# Side-chain preferences of a nanobody against a halobacterial output domain

An aspartate on a loop, directly beside an isoleucine, placed a negative charge at the border of a nonpolar patch on the target, a halobacterial output domain-containing protein from Halomicrobium. The binding site ran from this loop across a helix to an exposed strand edge.

Target sequence: MTTTSVKRHAQTPSLRVVDAVAAETDTDPTELTPLGTVIDADALDALVSSAGDLSVNFEYEGYRISIDSDDQLALEPLSEEI

Starting nanobody sequence: DVQLVESGGGLVQAGGSLRLSCAASGFTFSNYDMYWGRQAPGKGREWVSGIFVSPSATAYAKSVKGRFTISRDNAKNTLYLQMNNLKPEDTALYYCARVERADPDNDYWGQGTQVTVSS

The two are predicted to dock like this:
Amino acid sequence: MTTTSVKRHAQTPSLRVVDAVAAETDTDPTELTPLGTVIDADALDALVSSAGDLSVNFEYEGYRISIDSDDQLALEPLSEEI
Amino acid sequence: DVQLVESGGGLVQAGGSLRLSCAASGFTFSNYDMYWGRQAPGKGREWVSGIFVSPSATAYAKSVKGRFTISRDNAKNTLYLQMNNLKPEDTALYYCARVERADPDNDYWGQGTQVTVSS
Repeated sequence: MTTTSVKRHAQTPSLRVVDAVAAETDTDPTELTPLGTVIDADALDALVSSAGDLSVNFEYEGYRISIDSDDQLALEPLSEEI
Repeated sequence: DVQLVESGGGLVQAGGSLRLSCAASGFTFSNYDMYWGRQAPGKGREWVSGIFVSPSATAYAKSVKGRFTISRDNAKNTLYLQMNNLKPEDTALYYCARVERADPDNDYWGQGTQVTVSS
């Protein structure tokens, strides 16, 4: 219980992105495009975790992803949904 | 030889805009993540904005997000920074840099271009 809750809040930025998109699209995370084919996941994690006041933005699975060092994550659809 | 040459700086009034350019040569530009940094007089260097090899992946310092836009033109080997709604605190020497992920302490950077924002 405690470990899972703490782990969820301490997830890497890349894992948080995948989980958020999977939840938003009601899709199994294993069925999504691997994040590493879209953006260097290690670079993303390093930038967001570096304690700088940074925001990283990219496109993934039809969303514009915005994630920053203040633990804020936003998913904006790139276009009209089908 | 890796060469990065910044241009487009100048004197501008607060609220104004400038577009910086960074001409790159001596390497395959499209294979590298790039960024802009700045250094105000008497202060350390500050990371401003970066762009990844992936065409739409960008990063911004929160102090410039929404005002600055980084872009690249791989056909012209050029990195850009569009700066809007400039403020006096944006006054600095702006330099572009090539990310050296294997040796982060040894990023390549140019000489810089001065931006001065008057109030």

The structures and all effects on binding were computed by a predictive model, and none was measured. Residues were numbered sequentially along each chain, without an antibody numbering scheme.

Initially, binder Thr58, Tyr60 and Lys62 formed backbone hydrogen bonds with target Asn57, Ser55 and Asp53. Binder Phe52 covered the nonpolar patch, and binder Arg101 paired with the target's loop aspartate, Asp40. Each mutant was made from, and compared with, the highest-ranked sequence up to that point, termed the working design.

## CDR2 and the acidic border

The first mutant changed serine 54 to asparagine in CDR2, where the serine had only grazed target Val38. It ranked higher and became the working design. Asn54 formed a hydrogen bond to the Val38 backbone, perhaps because the amide reached farther than the hydroxyl.

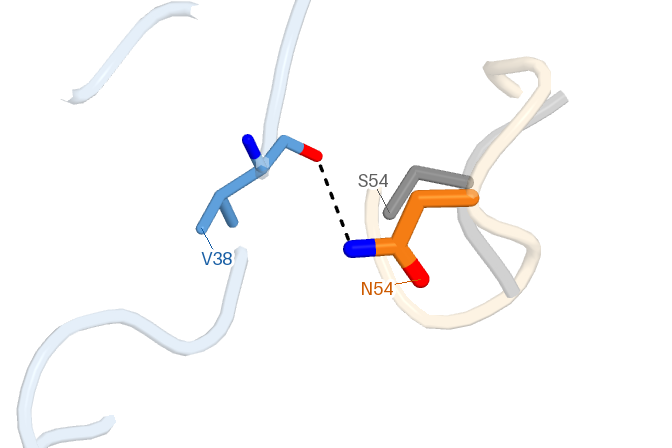
Serine 54 (gray) to asparagine (orange), beside target Val38 (blue). The close-ups each come from a single predicted structure, whose polar contacts are dashed; the text goes by what most predictions agree on, which may be fewer bonds.

Serine 56 to asparagine was combined with alanine 59 to methionine. In CDR2, the serine had lightly touched target Asn57, Phe58 and Glu59, while the alanine rested on target Val56. The mutant ranked far lower. It could not be placed reliably on the target, so neither substitution could be singled out.

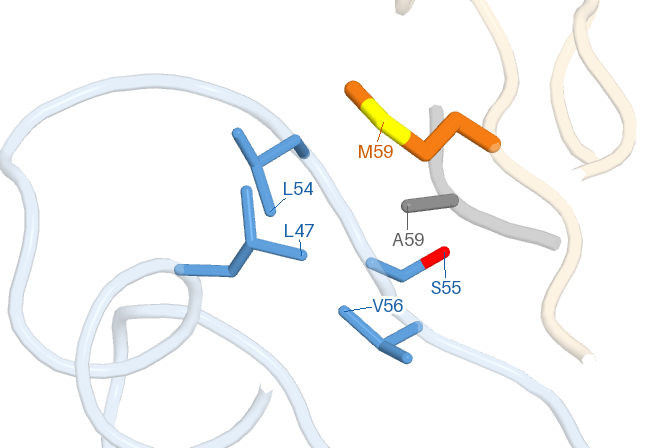
Alanine 59 to methionine, with target Leu47, Leu54, Ser55 and Val56.

Another mutant carried asparagine 54 to serine, alanine 57 to serine and, in CDR3, arginine 101 to tyrosine. On the target, the old residues had respectively bonded to the Val38 backbone, packed against Ile39, and formed salt bridges with Asp40 and Asp42. The combination was computed to be strongly unfavorable. No dependable complex emerged, possibly because several contacts were disturbed at once.

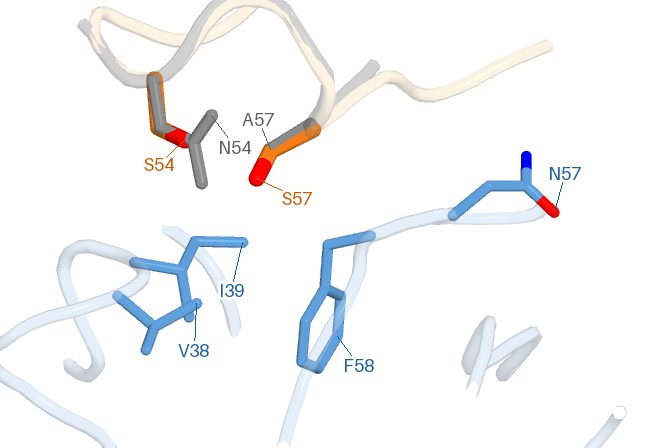
Alanine 57 to serine and asparagine 54 to serine, with target Val38, Ile39 and Phe58.

Arginine 101 to alanine, made alone, shortened the side chain that paired with target Asp40 and Asp42. The ranking was essentially unchanged, and arginine was retained. Ala101 had no persistent contact, suggesting that the salt bridges contributed little net benefit, as is common for ion pairs exposed to water.

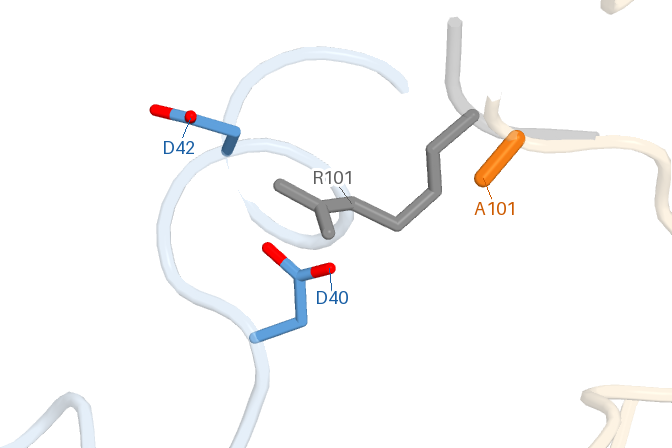
Arginine 101 to alanine, with target Asp40 and Asp42.

## The nonpolar patch and the adjoining loop

Phenylalanine 52 to threonine was paired with alanine 59 to serine. The CDR2 ring had covered target Ile39, Leu47 and Val56, the last of which the alanine also touched. This mutant ranked far below the working design, and its orientation on the target was uncertain. Small hydroxyl-bearing side chains probably covered the patch poorly, although their separate effects were unknown.

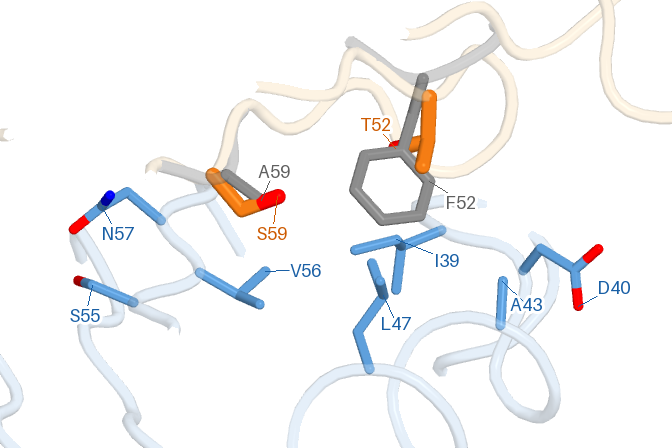
Phenylalanine 52 to threonine and alanine 59 to serine, overlaid on the earlier pose near target Ile39, Leu47 and Val56.

Aspartate 33 to asparagine, phenylalanine 52 to glutamine and alanine 57 to serine were made together. Asp33 of CDR1 had sat near the like charge of target Asp40, while the phenylalanine covered the patch and the alanine touched target Ile39. The set was computed to be highly unfavorable and yielded no trustworthy structure. Loss of aromatic packing was a plausible cause, but was not isolated.

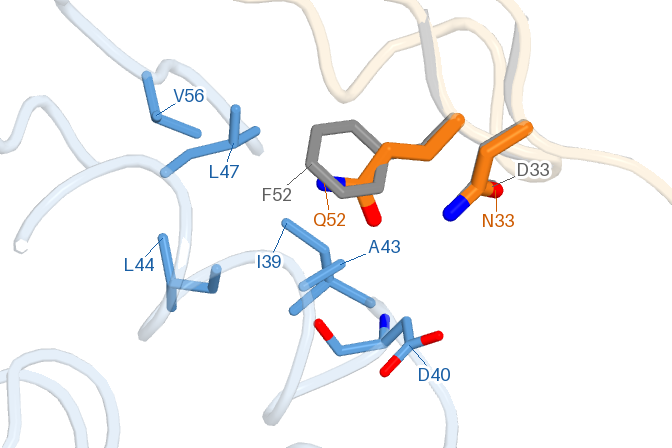
Phenylalanine 52 to glutamine and aspartate 33 to asparagine, overlaid on the earlier pose near target Ile39, Asp40 and Leu47.

Aspartate 33 to asparagine, facing target Asp40, was then paired with glutamate 100 to aspartate, at a CDR3 position without a lasting contact. The mutant ranked higher, and both substitutions were carried forward. Asn33 formed a hydrogen bond to Asp40, whereas binder Asp100 made no regular contact. Binder Tyr35 now reached target Leu47 and binder Phe52 reached target Asp40 and Leu44, although binder Arg101 lost its bridge to Asp40. Replacing charge repulsion with a hydrogen bond was the likeliest explanation, but a contribution from position 100 could not be excluded.

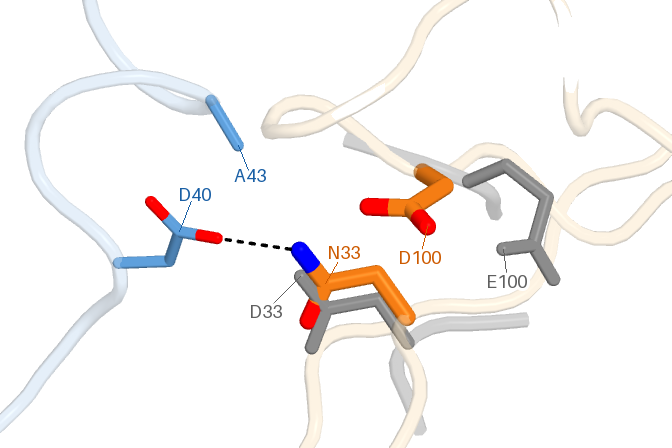
Aspartate 33 to asparagine and glutamate 100 to aspartate, with target Asp40 and Ala43.

Phenylalanine 52 to proline and asparagine 54 to glutamine altered the ring spanning the patch and the amide bonded to target Val38. The pair ranked much lower, with no well-defined binding mode. Proline may have both reduced packing and distorted the CDR2 backbone, though the glutamine could also have mattered.

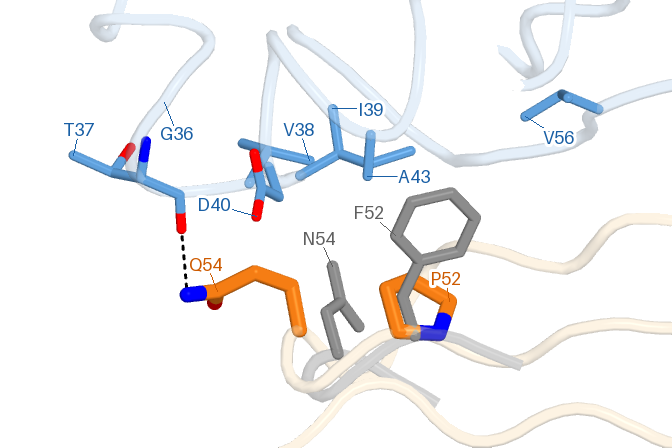
Phenylalanine 52 to proline and asparagine 54 to glutamine, with target Val38, Ile39, Asp40 and Val56.

Asparagine 54 to tyrosine replaced only the amide bonded to target Val38, and was computed to be unfavorable. Tyr54 bonded to the backbone of target Thr37 and lay against Thr37, Val38 and Ile39. These added contacts did not explain the decline.

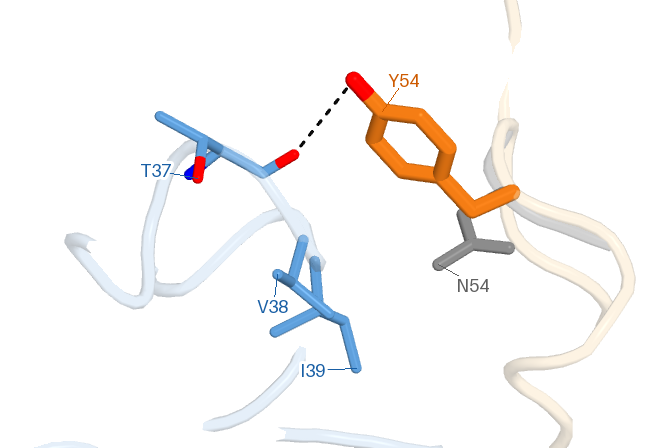
Asparagine 54 to tyrosine, with target Thr37, Val38 and Ile39.

Alanine 57 to serine added a hydroxyl to a side chain touching target Ile39 and Phe58. The mutant ranked about level and was not adopted. Ser57 kept only the Phe58 contact, and binder Asn54 lost its hydrogen bond. A new backbone hydrogen bond from binder Ser56 to target Arg64 may have offset these losses.

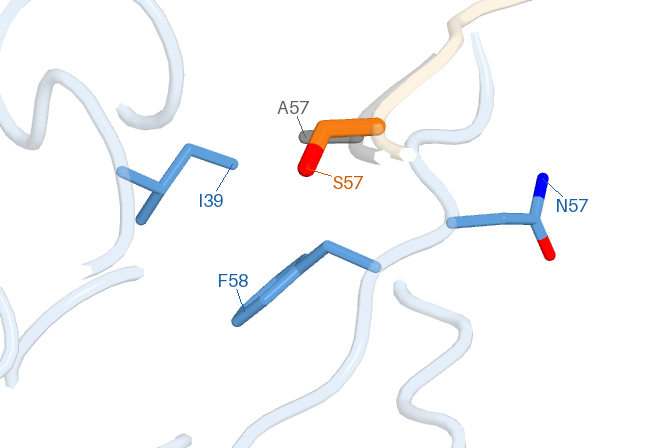
Alanine 57 to serine, with target Ile39, Asn57 and Phe58.

## The helix face and its flanks

Asparagine 33 to tyrosine, tyrosine 35 to histidine and serine 56 to arginine were introduced together. The asparagine had bonded to target Asp40, the CDR1 tyrosine had leaned on target Leu47, and the serine had skimmed the target strand. The mutant ranked lower. Tyr33 still bonded to Asp40 and Arg56 formed a salt bridge with target Glu59, but His35 made no stable contact. The new ion pair apparently failed to make up for altered packing near the helix.

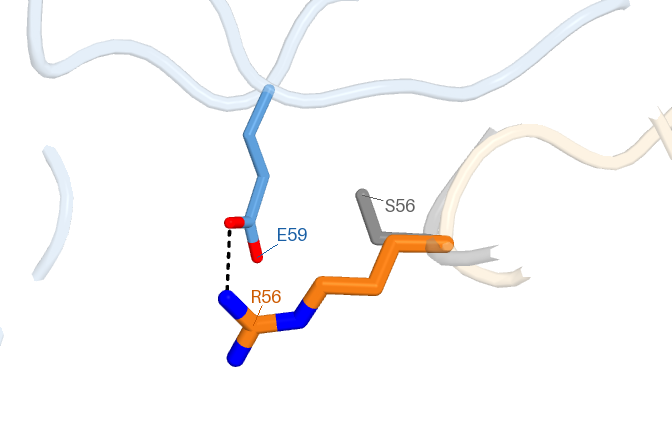
Serine 56 to arginine, with target Glu59.

The next mutant combined phenylalanine 52 to tryptophan, alanine 59 to methionine and arginine 101 to phenylalanine. The old residues had touched the nonpolar patch, target Val56 and target Ala46, respectively. Computed to be favorable, it became the working design. Trp52 kept most of the packing and bonded to the backbone of target Asp40. Met59 reached target Leu47, Leu54 and Val56, while Phe101 covered target Ala43, Ala46 and Leu47. Greater nonpolar burial around Leu47 probably helped, though no single substitution could be credited. Methionine 59, seen earlier alongside asparagine 56, was thus acceptable in this setting.

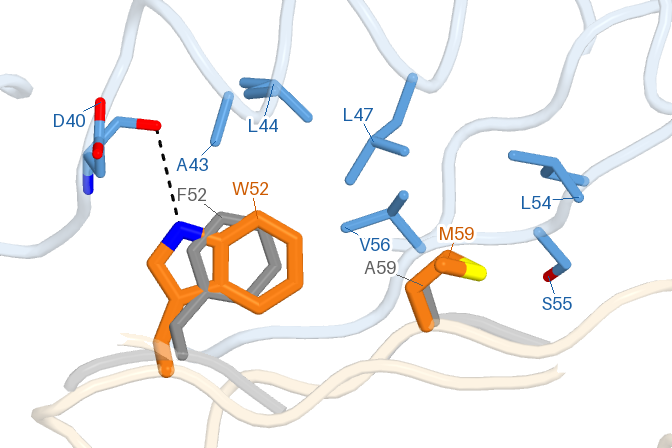
Phenylalanine 52 to tryptophan and alanine 59 to methionine, with target Asp40, Leu47, Leu54 and Val56.

Tyrosine 35 to glutamine was paired with serine 56 to arginine. At this stage the tyrosine only brushed target Ala43 and Leu47, and the serine remained marginal to the strand. The mutant ranked far lower and lacked a reliable placement. Such light contacts did not account for so large an effect, though the tyrosine may have supported neighboring binder side chains.

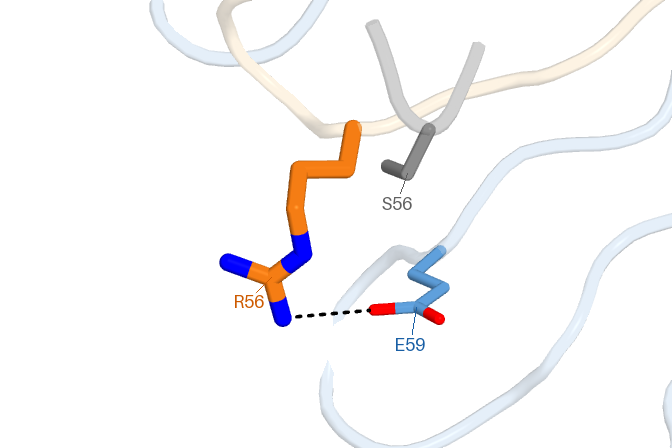
Serine 56 to arginine, shown beside target Glu59.

Asparagine 54 to phenylalanine changed a residue that by now made only glancing contact with target Val38. The substitution was computed to be unfavorable. Phe54 scarcely engaged target Thr37, Val38 and Ile39, although binder Pro55 settled against Val38. As with tyrosine, an aromatic ring seemed less suited to this loop than a compact amide.

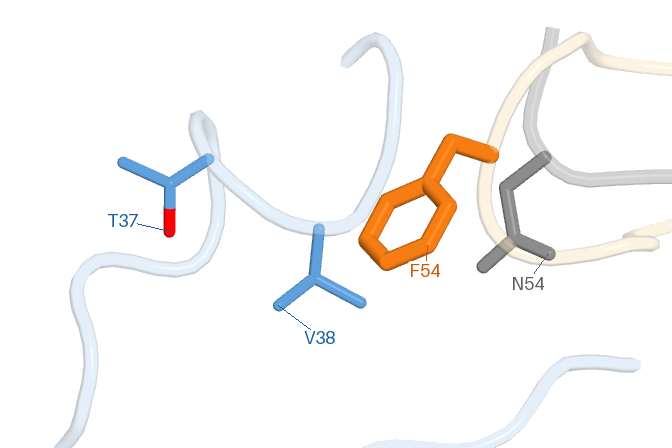
Asparagine 54 to phenylalanine, with target Thr37 and Val38.

Tryptophan 52 to phenylalanine exchanged the indole that covered the patch and bonded to the backbone of target Asp40. This mutant ranked higher and was carried forward. Phe52 touched target Ile39, Asp40, Ala43 and Val56, giving up the hydrogen bond and the Leu47 contact, while binder Ala57 regained Ile39. The smaller ring probably fitted its neighbors better, which implied that the earlier gain came from binder Met59, Phe101 or both.

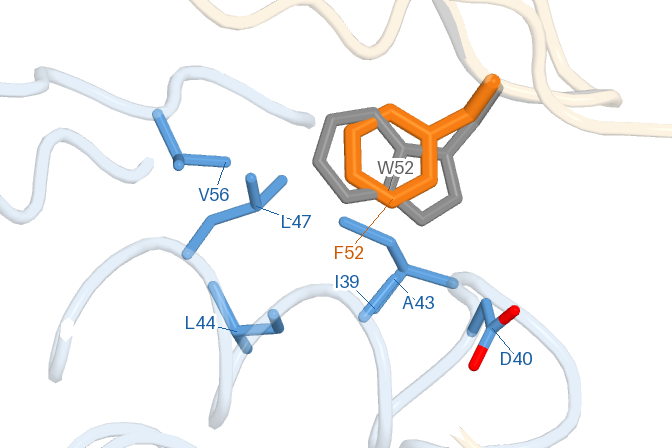
Tryptophan 52 to phenylalanine, with target Ile39, Asp40, Ala43, Leu47 and Val56.

## CDR1 and the strand edge

Asparagine 33 to tyrosine, tyrosine 35 to aspartate and serine 56 to tyrosine replaced the partners of target Asp40 and Leu47 and a light contact near target Glu59. Together they were computed to be strongly unfavorable, and the complex was poorly defined. A carboxylate beside Leu47 would be costly to bury, but either new ring might also have interfered.

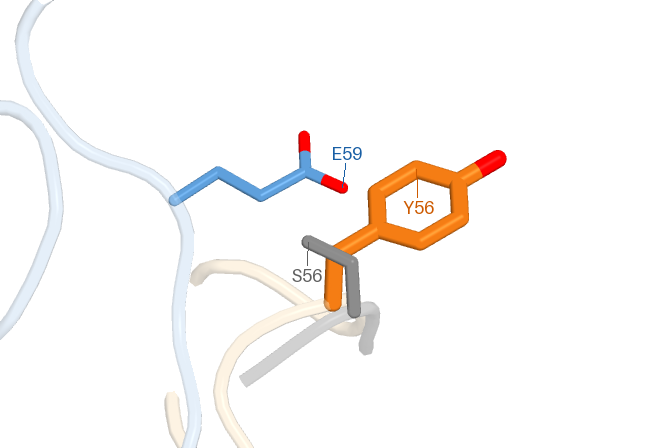
Serine 56 to tyrosine, with target Glu59.

Tyrosine 35 to methionine was combined with methionine 59 to asparagine. Both old residues had contacted target Leu47, and Met59 also touched target Leu54 and Val56. The mutant ranked much lower. Met35 found no consistent partner and Asn59 retained only Val56, so thinner coverage of the leucines was the probable cause.

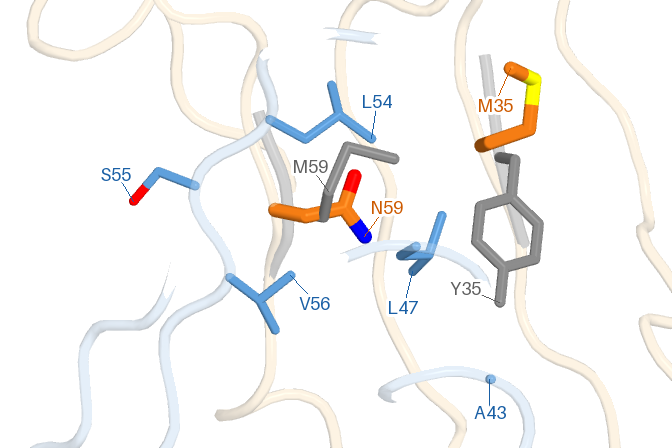
Methionine 59 to asparagine and tyrosine 35 to methionine, with target Ala43, Leu47, Leu54 and Val56.

Asparagine 33 to tyrosine and threonine 58 to phenylalanine changed the residues bonded to target Asp40 and to the backbone of target Asn57. The pair was computed to be very unfavorable. Phe58 preserved the backbone bond and lay against Asn57, while Tyr33 bonded to the Asp40 backbone and pressed on target Asp40 and Ala43. Binder Phe52 lost both of those contacts, suggesting that the tyrosine competed with it for space.

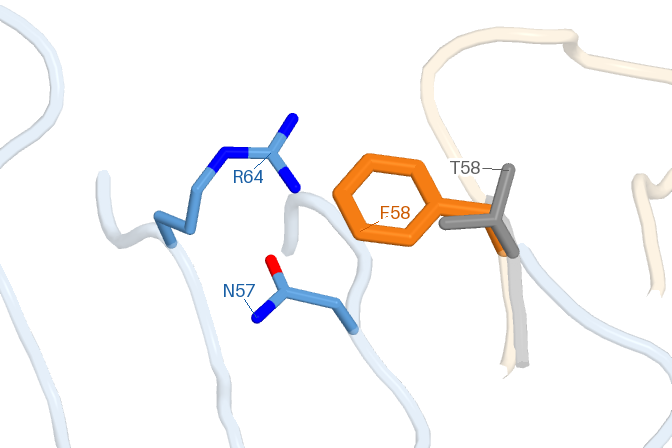
Threonine 58 to phenylalanine, with target Asn57 and Arg64.

Methionine 59 to tyrosine, made alone, replaced the side chain lying across target Leu47, Leu54 and Val56. It ranked far lower. Tyr59 touched the same residues, but binder Tyr35, Trp47 and Ala102 lost contact with target Leu47, Leu54 and Asp42, respectively. The rigid ring probably disrupted packing that flexible methionine had accommodated.

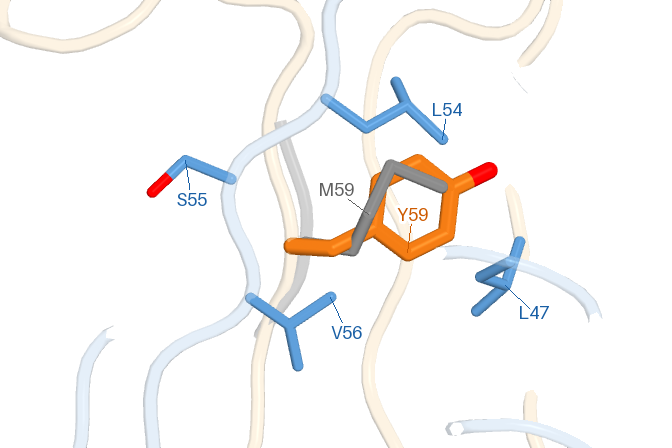
Methionine 59 to tyrosine, with target Leu47, Leu54, Ser55 and Val56.

## The interface as a whole

The best design overall was the mutant that restored Phe52. It differed from the start at binder Asn33, Asn54, Met59, Asp100 and Phe101, ranked far higher, and had a confidently predicted interface.

Final nanobody sequence: DVQLVESGGGLVQAGGSLRLSCAASGFTFSNYNMYWGRQAPGKGREWVSGIFVNPSATMYAKSVKGRFTISRDNAKNTLYLQMNNLKPEDTALYYCARVDFADPDNDYWGQGTQVTVSS

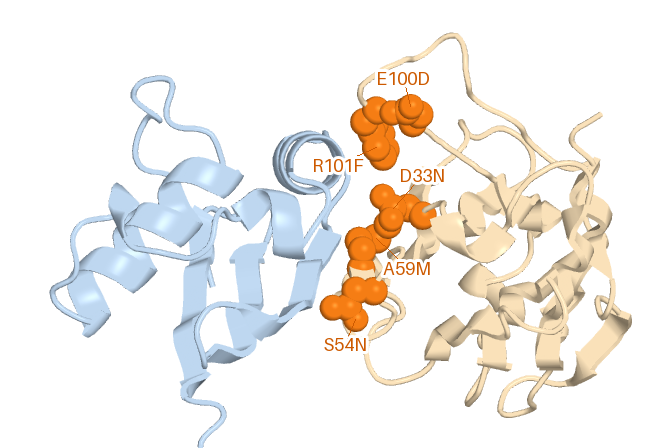
The final complex, with the target pale blue, the binder pale orange and side chains that differ from the start as orange spheres.

The predictions favored a binder that paired with the target strand through the backbone of Thr58, Tyr60 and Lys62, with the lysine also bridging to target Asp53, Asp68 and Asp70. Beside this they favored closely fitted nonpolar packing: phenylalanine at binder position 52, flexible methionine at 59, and aromatic rings at 35, 47 and 101 around target Leu47. The framework contacts were never varied, and several other preferences rested on combined substitutions.

At the target loop, the predictions preferred a neutral amide at binder position 33, opposite target Asp40, and accepted alanine or serine at 57. They also preferred asparagine at 54, although its hydrogen bond did not persist. They disfavored larger rings at 52, tyrosine at 59 and aromatic residues at 54, as well as combinations that put tyrosine at 33 or polar side chains at 52 or 59, or that removed Tyr35. Salt bridges from binder positions 56 and 101 brought no evident predicted benefit.